# Antibody variants against a DUF2442 domain-containing protein

Our target was a DUF2442 domain-containing protein from Bacillota.

Target sequence: MQDYFPVVVQVIPLDNYHVQVFFDNGKIVEYDASSLLQGEVFKPLQDIQVFKDTCTVLNDTLAWDISGDRSLSECIDLDPFMLYELESINHLIA

Starting Fv, with heavy (HC) and light (LC) chains each numbered sequentially: VH: QITLKESGPTLVKPTQTLTLTCTFSGFSLEKFGTLVSWIRQPPGKALEWLALIWWNDDNENNPSLKSRLTVTKDTSKNQVVLTMTNMDPVDTATYYCARGHFYSALRYWGQGTLVTVSS VL: DIQMTQSPSSLSTSVGDRVTITCRASQGVGFNLAWYQQKPGKAPKLLIYEASKLRSGVASRFSGSGSGTDFTFTISSLQPEDVATYFCQQYYDYPLTFGQGTKLEIK

In silico complex, binder last:
């Protein structure tokens, strides 16, 4: 069995609150963030401009850096293993 | 592949301290946001979350059991250790460890280990 | 603590039937709600996360809906392999809490 630790190298936020997520091994997935936005910590992201502007790669994964601070209440990092489980969209982009 | 496995005694006498070890592979507990939780399930009953330890060694304990629980990690061995003091027959349960991430459901579980507390 | 209340506690129905299980939180949990399947002697298996997202590799007959305090889990057409106990779980606030479970059987 192969021990690959998923590493995100690029993220592209979209207008429909989806994010295209690019892994270092070439896998690309699309994550639907729309349901996340109902959590208290994620509420600032309901503004699409904030969602897109704060979306970034931190700690090798998809994140939003809402305050510029690394605290749990102000920096939101998603589980890279959850993201890696998503269906590949490589065929749609090529 | 992410795997987790619980190990420790299967029989404990009342008042003794239980020590369970979760040995895992396929992830690093030093990655930001990563956590290991302990959950138990008495036979035929609901799951009860016990405690967790985060990547940064912070932990959280179920308030109803807080004084009895200690969770530590040993990153050199890929292990998390649960210690639970003053065991009682009502603590008889299957004990699980699970890998999670903050703001996420528990996706990866060990097979569980049954711990029986009896005289 | 956020109390999770499932209904019904048990259910016996026929292959091909639609199954509906509900879960109510004592306070709002947004979409931070998961559903697990547990077969006897096995660990829980995550089926649904974020209230309605189907985990990759889980059959499409399973679905979830709801937000806030009221959540529904549905099996559109019951199969023999779906005999199990199903649990909801909130992960909005600590302590993490589970519903008491719904035991599903086939007549």

All structures and effects on binding here are a prediction model's presumably sensible guesses, and none was measured.

## HC Phe32 to His and LC Phe31 to Ala

We began with HC Phe32 to His and LC Phe31 to Ala, which together were predicted to improve binding. In CDR-H1, the phenylalanine had rested against target Asn59, Arg70 and Asp77. Histidine hydrogen-bonded to target Asn59, Asp77 and the Leu72 backbone, plausibly a better match for this polar patch.

In CDR-L1, alanine kept the contact with target Ser35 but gave up Gln38, while LC Lys53 lost its hydrogen bond to target Tyr31. Neither swap could be credited alone. Both entered the template, the best design so far, on which each new variant was built.

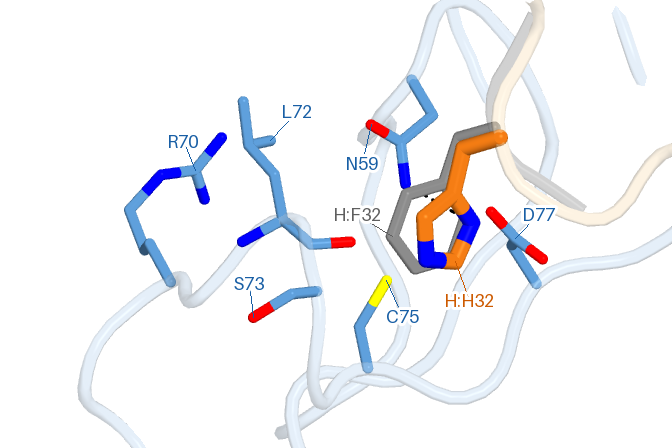
HC Phe32 (gray) to His (orange), with target residues in blue, including Asn59, Arg70, Leu72 and Asp77. Here and below, any dashes link polar atoms that lie close in one sampled model; only those that persist from model to model count as bonds in the text.

## HC Lys31 to Arg

Next door in CDR-H1, HC Lys31 to Arg was computed to be neutral. Lysine had formed a salt bridge with target Asp60. Arginine instead hydrogen-bonded to the target backbone at Pro6 and Asp60 and leaned against Pro80. The trade was apparently even, and the template kept lysine.

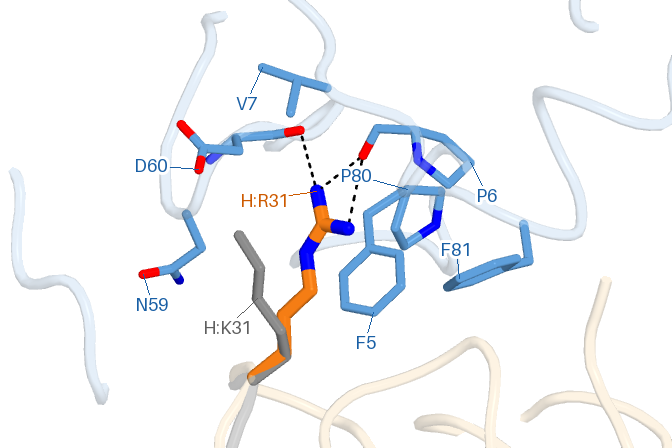
HC Lys31 to Arg, with target Pro6, Asp60 and Pro80.

## LC Lys53 to Ala

With LC Lys53 to Ala, in CDR-L2, the variant was expected to be a weaker binder. Lysine had lain along target Asp32 and hydrogen-bonded to its backbone, whereas alanine only grazed target Ser35. A new contact between LC Ala31 and target Gln38 seemingly could not compensate, so lysine stayed.

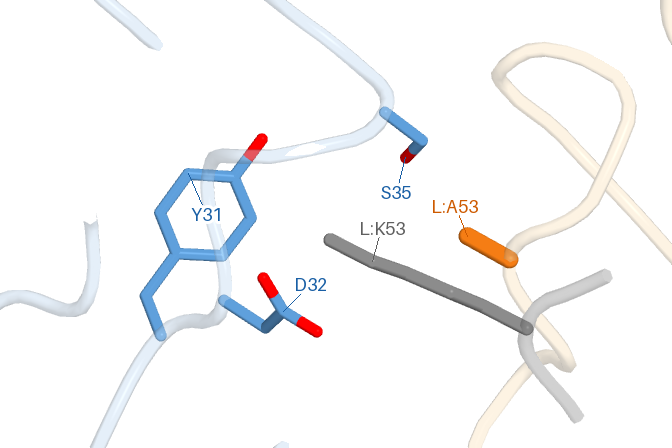
LC Lys53 to Ala, with target Tyr31, Asp32 and Ser35.

## HC Tyr108 to Leu and LC Glu50 to Ile

The predicted effect of pairing HC Tyr108 to Leu with LC Glu50 to Ile was strongly negative. The CDR-H3 tyrosine had touched target Phe81 and hydrogen-bonded to Glu85. The CDR-L2 glutamate had hydrogen-bonded to target Tyr31 and Ser35.

The variant could not be placed reliably on the target, leaving us no new contacts to inspect. Neither replacement side chain can hydrogen-bond, a likely reason for the loss, though either swap might have dominated. Both were dropped.

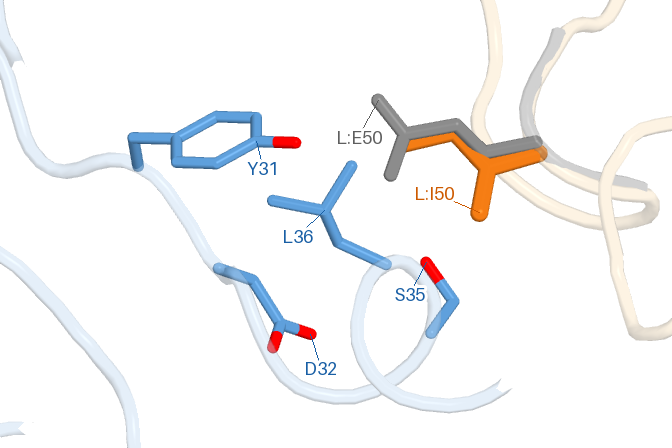
LC Glu50 to Ile, overlaid on the template's pose, with target Tyr31, Ser35 and Leu36.

## LC Asn32 to Phe

Back in CDR-L1, LC Asn32 to Phe was computed to be favorable. Asparagine had made no consistent contact, while the ring settled against target Leu36, Gly39 and Phe42. Covering this largely hydrophobic patch probably supplied the gain, and phenylalanine joined the template.

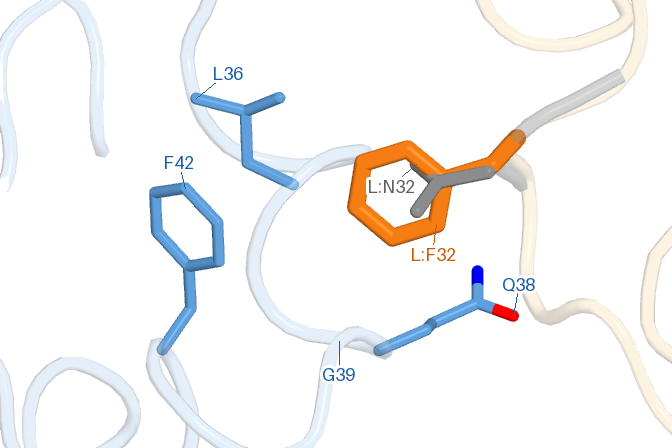
LC Asn32 to Phe, with target Leu36, Gly39 and Phe42.

## HC His101 to Arg and HC Ser104 to His

Two CDR-H3 swaps, HC His101 to Arg and HC Ser104 to His, were together predicted to impair binding severely. HC His101 had fitted against target Asp77, Leu78 and Asp79, hydrogen-bonding to the backbone of the last. The serine had just brushed target Asp79.

No trustworthy arrangement of the complex emerged. The larger side chains may have crowded the loop, but we could not separate their effects, and neither was kept.

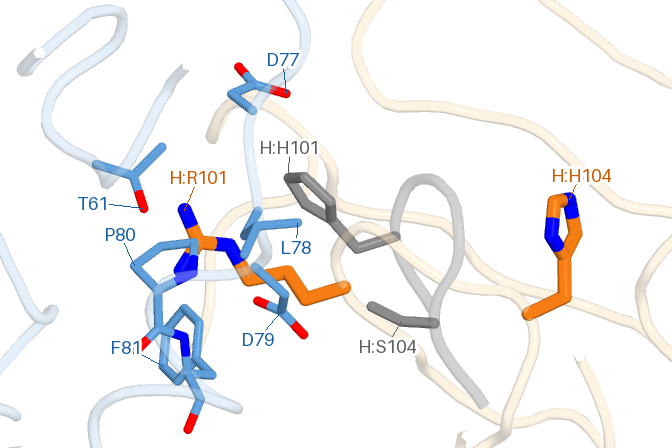
HC His101 to Arg and HC Ser104 to His, overlaid on the template's pose, with target Asp77, Leu78 and Asp79.

## HC Tyr103 to Leu

In the same loop, HC Tyr103 to Leu left predicted binding about unchanged. Tyrosine had covered target Val41 and Phe42, and leucine held only Phe42. However, HC Phe102 picked up target Val41 and HC His32 closed in on target Asp77, while LC Lys53 eased off target Asp32. Another hydrophobic side chain thus seemed adequate, but tyrosine remained.

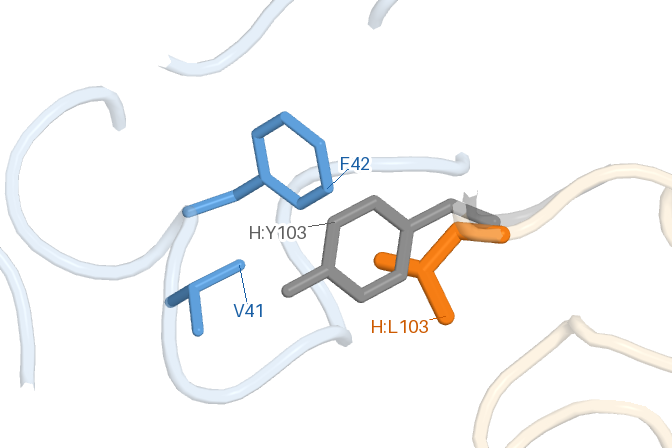
HC Tyr103 to Leu, with target Val41 and Phe42.

## HC Arg99 to Lys

The variant with HC Arg99 to Lys, also in CDR-H3, was expected to bind about as well as the template. Lysine preserved the salt bridge to target Asp79 but lost arginine's contact with Phe81. Meanwhile, packing against target Asp77 passed from HC His101 to HC His32. The positive charge was probably what mattered here. Arginine was retained.

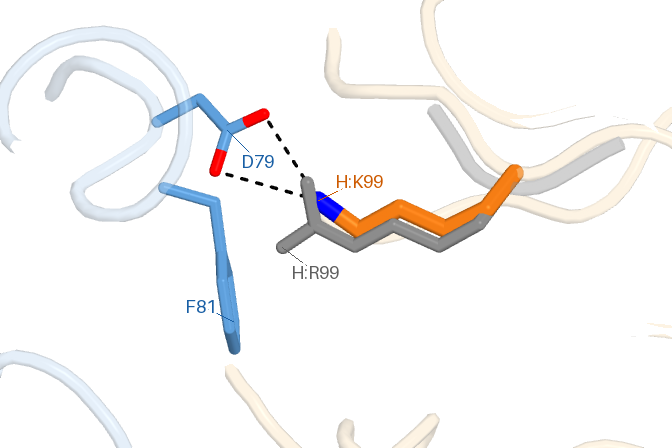
HC Arg99 to Lys, with target Asp79 and Phe81.

## LC Gly30 to Arg

For LC Gly30 to Arg, in CDR-L1, the predicted effect was negative. Glycine had scarcely reached target Gln38. Arginine lay against it, bonded to its backbone and formed a salt bridge with target Glu40. HC His32 and LC Ala31 gained interactions too.

The cost appeared among the neighbours: LC Ala31 lost target Ser35, and LC Phe32 lost target Phe42. That disturbed packing may have outweighed the new polar contacts, and glycine stayed.

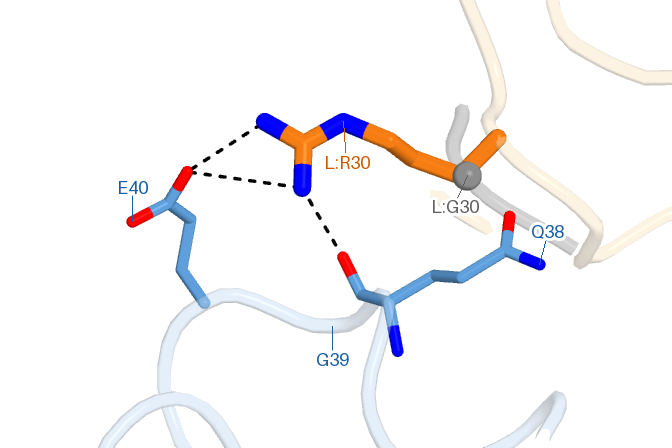
LC Gly30 to Arg, with target Gln38, Gly39 and Glu40.

## HC Phe102 to Thr

HC Phe102 to Thr, in CDR-H3, gave what was expected to be a stronger binder. Both the template's phenylalanine and the threonine merely skimmed target Asp77, so their own contacts did not explain it. Elsewhere, HC Tyr103 gained target Ile76, and LC Lys53 lost its packing against target Asp32. Perhaps removing the ring let the loop settle. Threonine was carried forward.

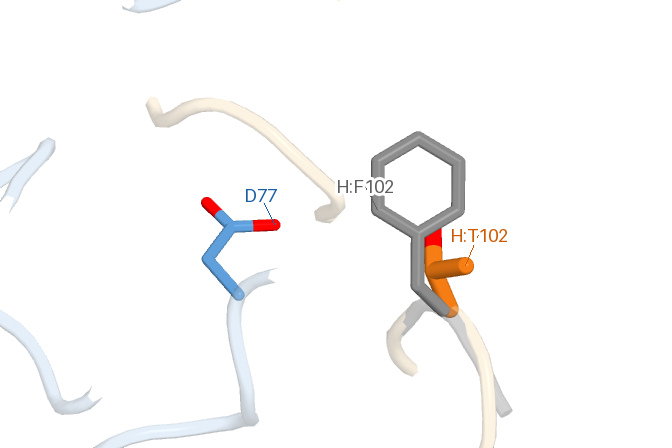
HC Phe102 to Thr, with target Asp77.

## LC Ala31 to Val

Returning to CDR-L1, we saw that LC Ala31 to Val was computed to be unfavorable. Valine met target Ser35 as alanine had, but LC Glu50 no longer nestled against target Tyr31. The branched side chain may have nudged the interface without adding anything, and the template kept alanine.

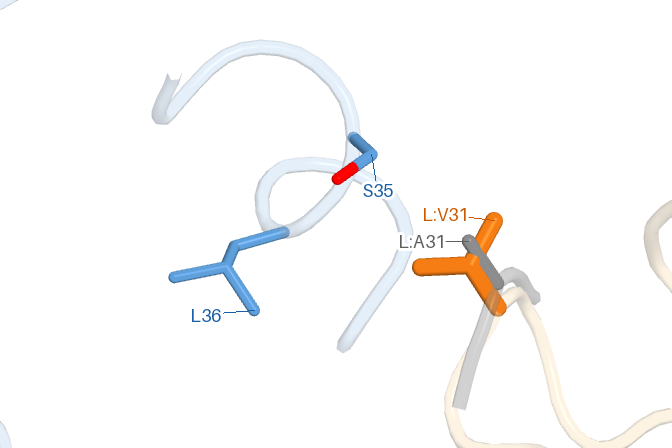
LC Ala31 to Val, with target Ser35 and Leu36.

## LC Tyr92 to His

In CDR-L3, the predicted effect of LC Tyr92 to His was negligible. Tyrosine had made only glancing contact with target Gln38, Gly39 and Glu40, and histidine made none that persisted. This looked like a peripheral position, and it was left as tyrosine.

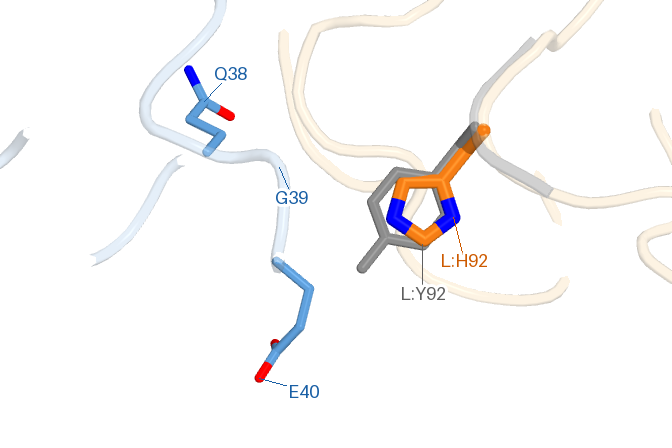
LC Tyr92 to His, with target Gln38, Gly39 and Glu40.

## LC Lys53 to Gln

LC Lys53 to Gln was predicted to impair binding. Glutamine hardly reached target Asp32 and Ser35, and lysine's hydrogen bond to the Asp32 backbone disappeared. LC Tyr49 also lost target Met82. Since alanine had forfeited the same bond, lysine's long, charged side chain seemed important here, and it stayed.

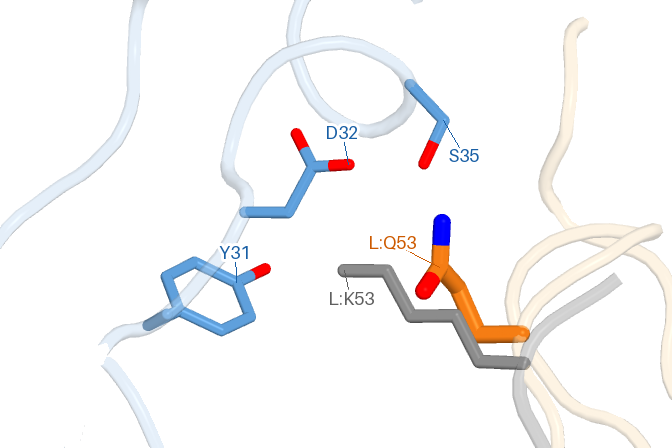
LC Lys53 to Gln, with target Tyr31, Asp32 and Ser35.

## HC Ser104 to Lys

With HC Ser104 to Lys, the variant was expected to be a far weaker binder. Where serine had lightly touched target Asp79, lysine hydrogen-bonded to target Tyr31 and pressed against Met82. HC His101 also gained a bond to the target Asp79 backbone.

However, packing was lost between HC Tyr103 and target Ile76, HC Tyr108 and target Phe81, and LC Glu50 and target Tyr31. Bulk here probably disrupted the surrounding fit, consistent with the earlier pair that included histidine at this position. Serine was kept.

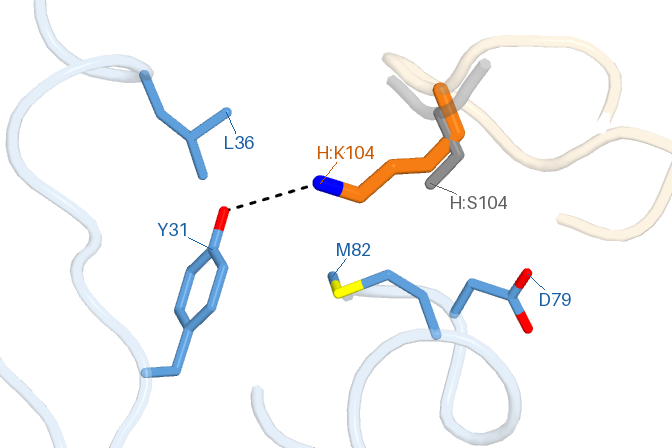
HC Ser104 to Lys, with target Tyr31, Asp79 and Met82.

## LC Phe32 to Leu

LC Phe32 to Leu was computed to make little difference. The ring had covered target Leu36, Gly39 and Phe42, whereas leucine only brushed Leu36 and Phe42. LC Lys53 regained its packing against target Asp32. Looser hydrophobic cover apparently sufficed, but the template held on to phenylalanine.

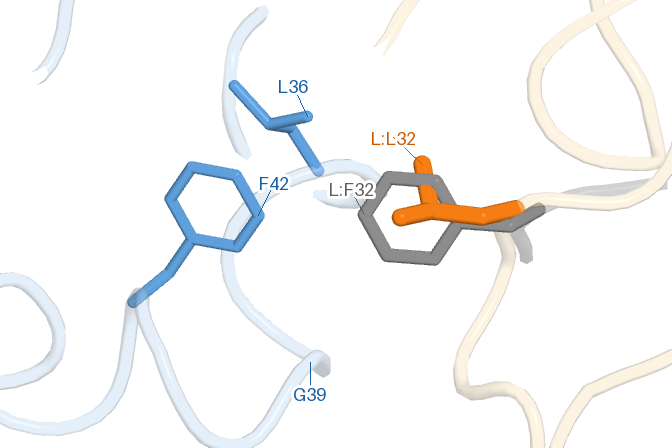
LC Phe32 to Leu, with target Leu36, Gly39 and Phe42.

## The resulting design and what the predictions favor

The best design combined HC Phe32 to His, HC Phe102 to Thr, LC Phe31 to Ala and LC Asn32 to Phe. It was expected to be a far stronger binder than the start, with a confidently modelled interface.

Final sequence: VH: QITLKESGPTLVKPTQTLTLTCTFSGFSLEKHGTLVSWIRQPPGKALEWLALIWWNDDNENNPSLKSRLTVTKDTSKNQVVLTMTNMDPVDTATYYCARGHTYSALRYWGQGTLVTVSS VL: DIQMTQSPSSLSTSVGDRVTITCRASQGVGAFLAWYQQKPGKAPKLLIYEASKLRSGVASRFSGSGSGTDFTFTISSLQPEDVATYFCQQYYDYPLTFGQGTKLEIK

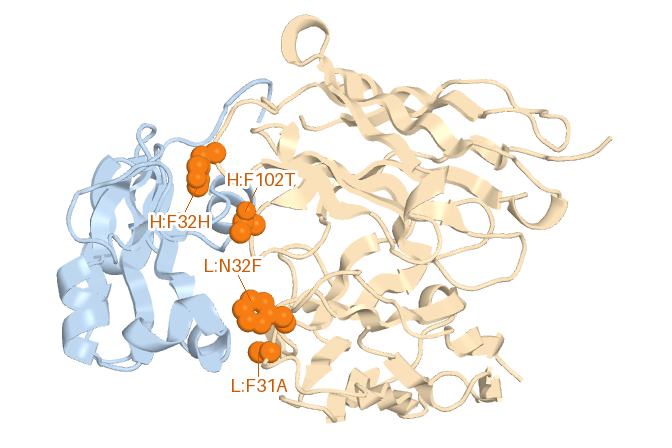
The final complex, with the target pale blue, the binder pale orange and side chains that differ from the start as orange spheres.

For this target, the predictions favor positive charges facing its acids: HC Lys31 at target Asp60, arginine or lysine at HC position 99 for target Asp79, and HC Arg107 and LC Arg55 at target Glu85. They also favor hydrogen bonders, with HC His32 at target Asn59 and Asp77, LC Glu50 at target Tyr31 and Ser35, and LC Lys53 at the target Asp32 backbone. Of those three, only the lysine was tested alone.

Around target Phe42, the preference is for hydrophobic side chains, aromatic or leucine, at LC position 32 and HC position 103. Further modelled packing comes from HC His101 along target Asp77 through Asp79, HC Ile2, Phe27 and Tyr108 around target Phe81, and LC Tyr49 on target Met82.

Finally, the predictions favor small residues at LC positions 30 and 31 and HC positions 102 and 104. They argue against stripping out hydrogen-bonding side chains, and against adding bulk that gains contacts at its neighbours' expense.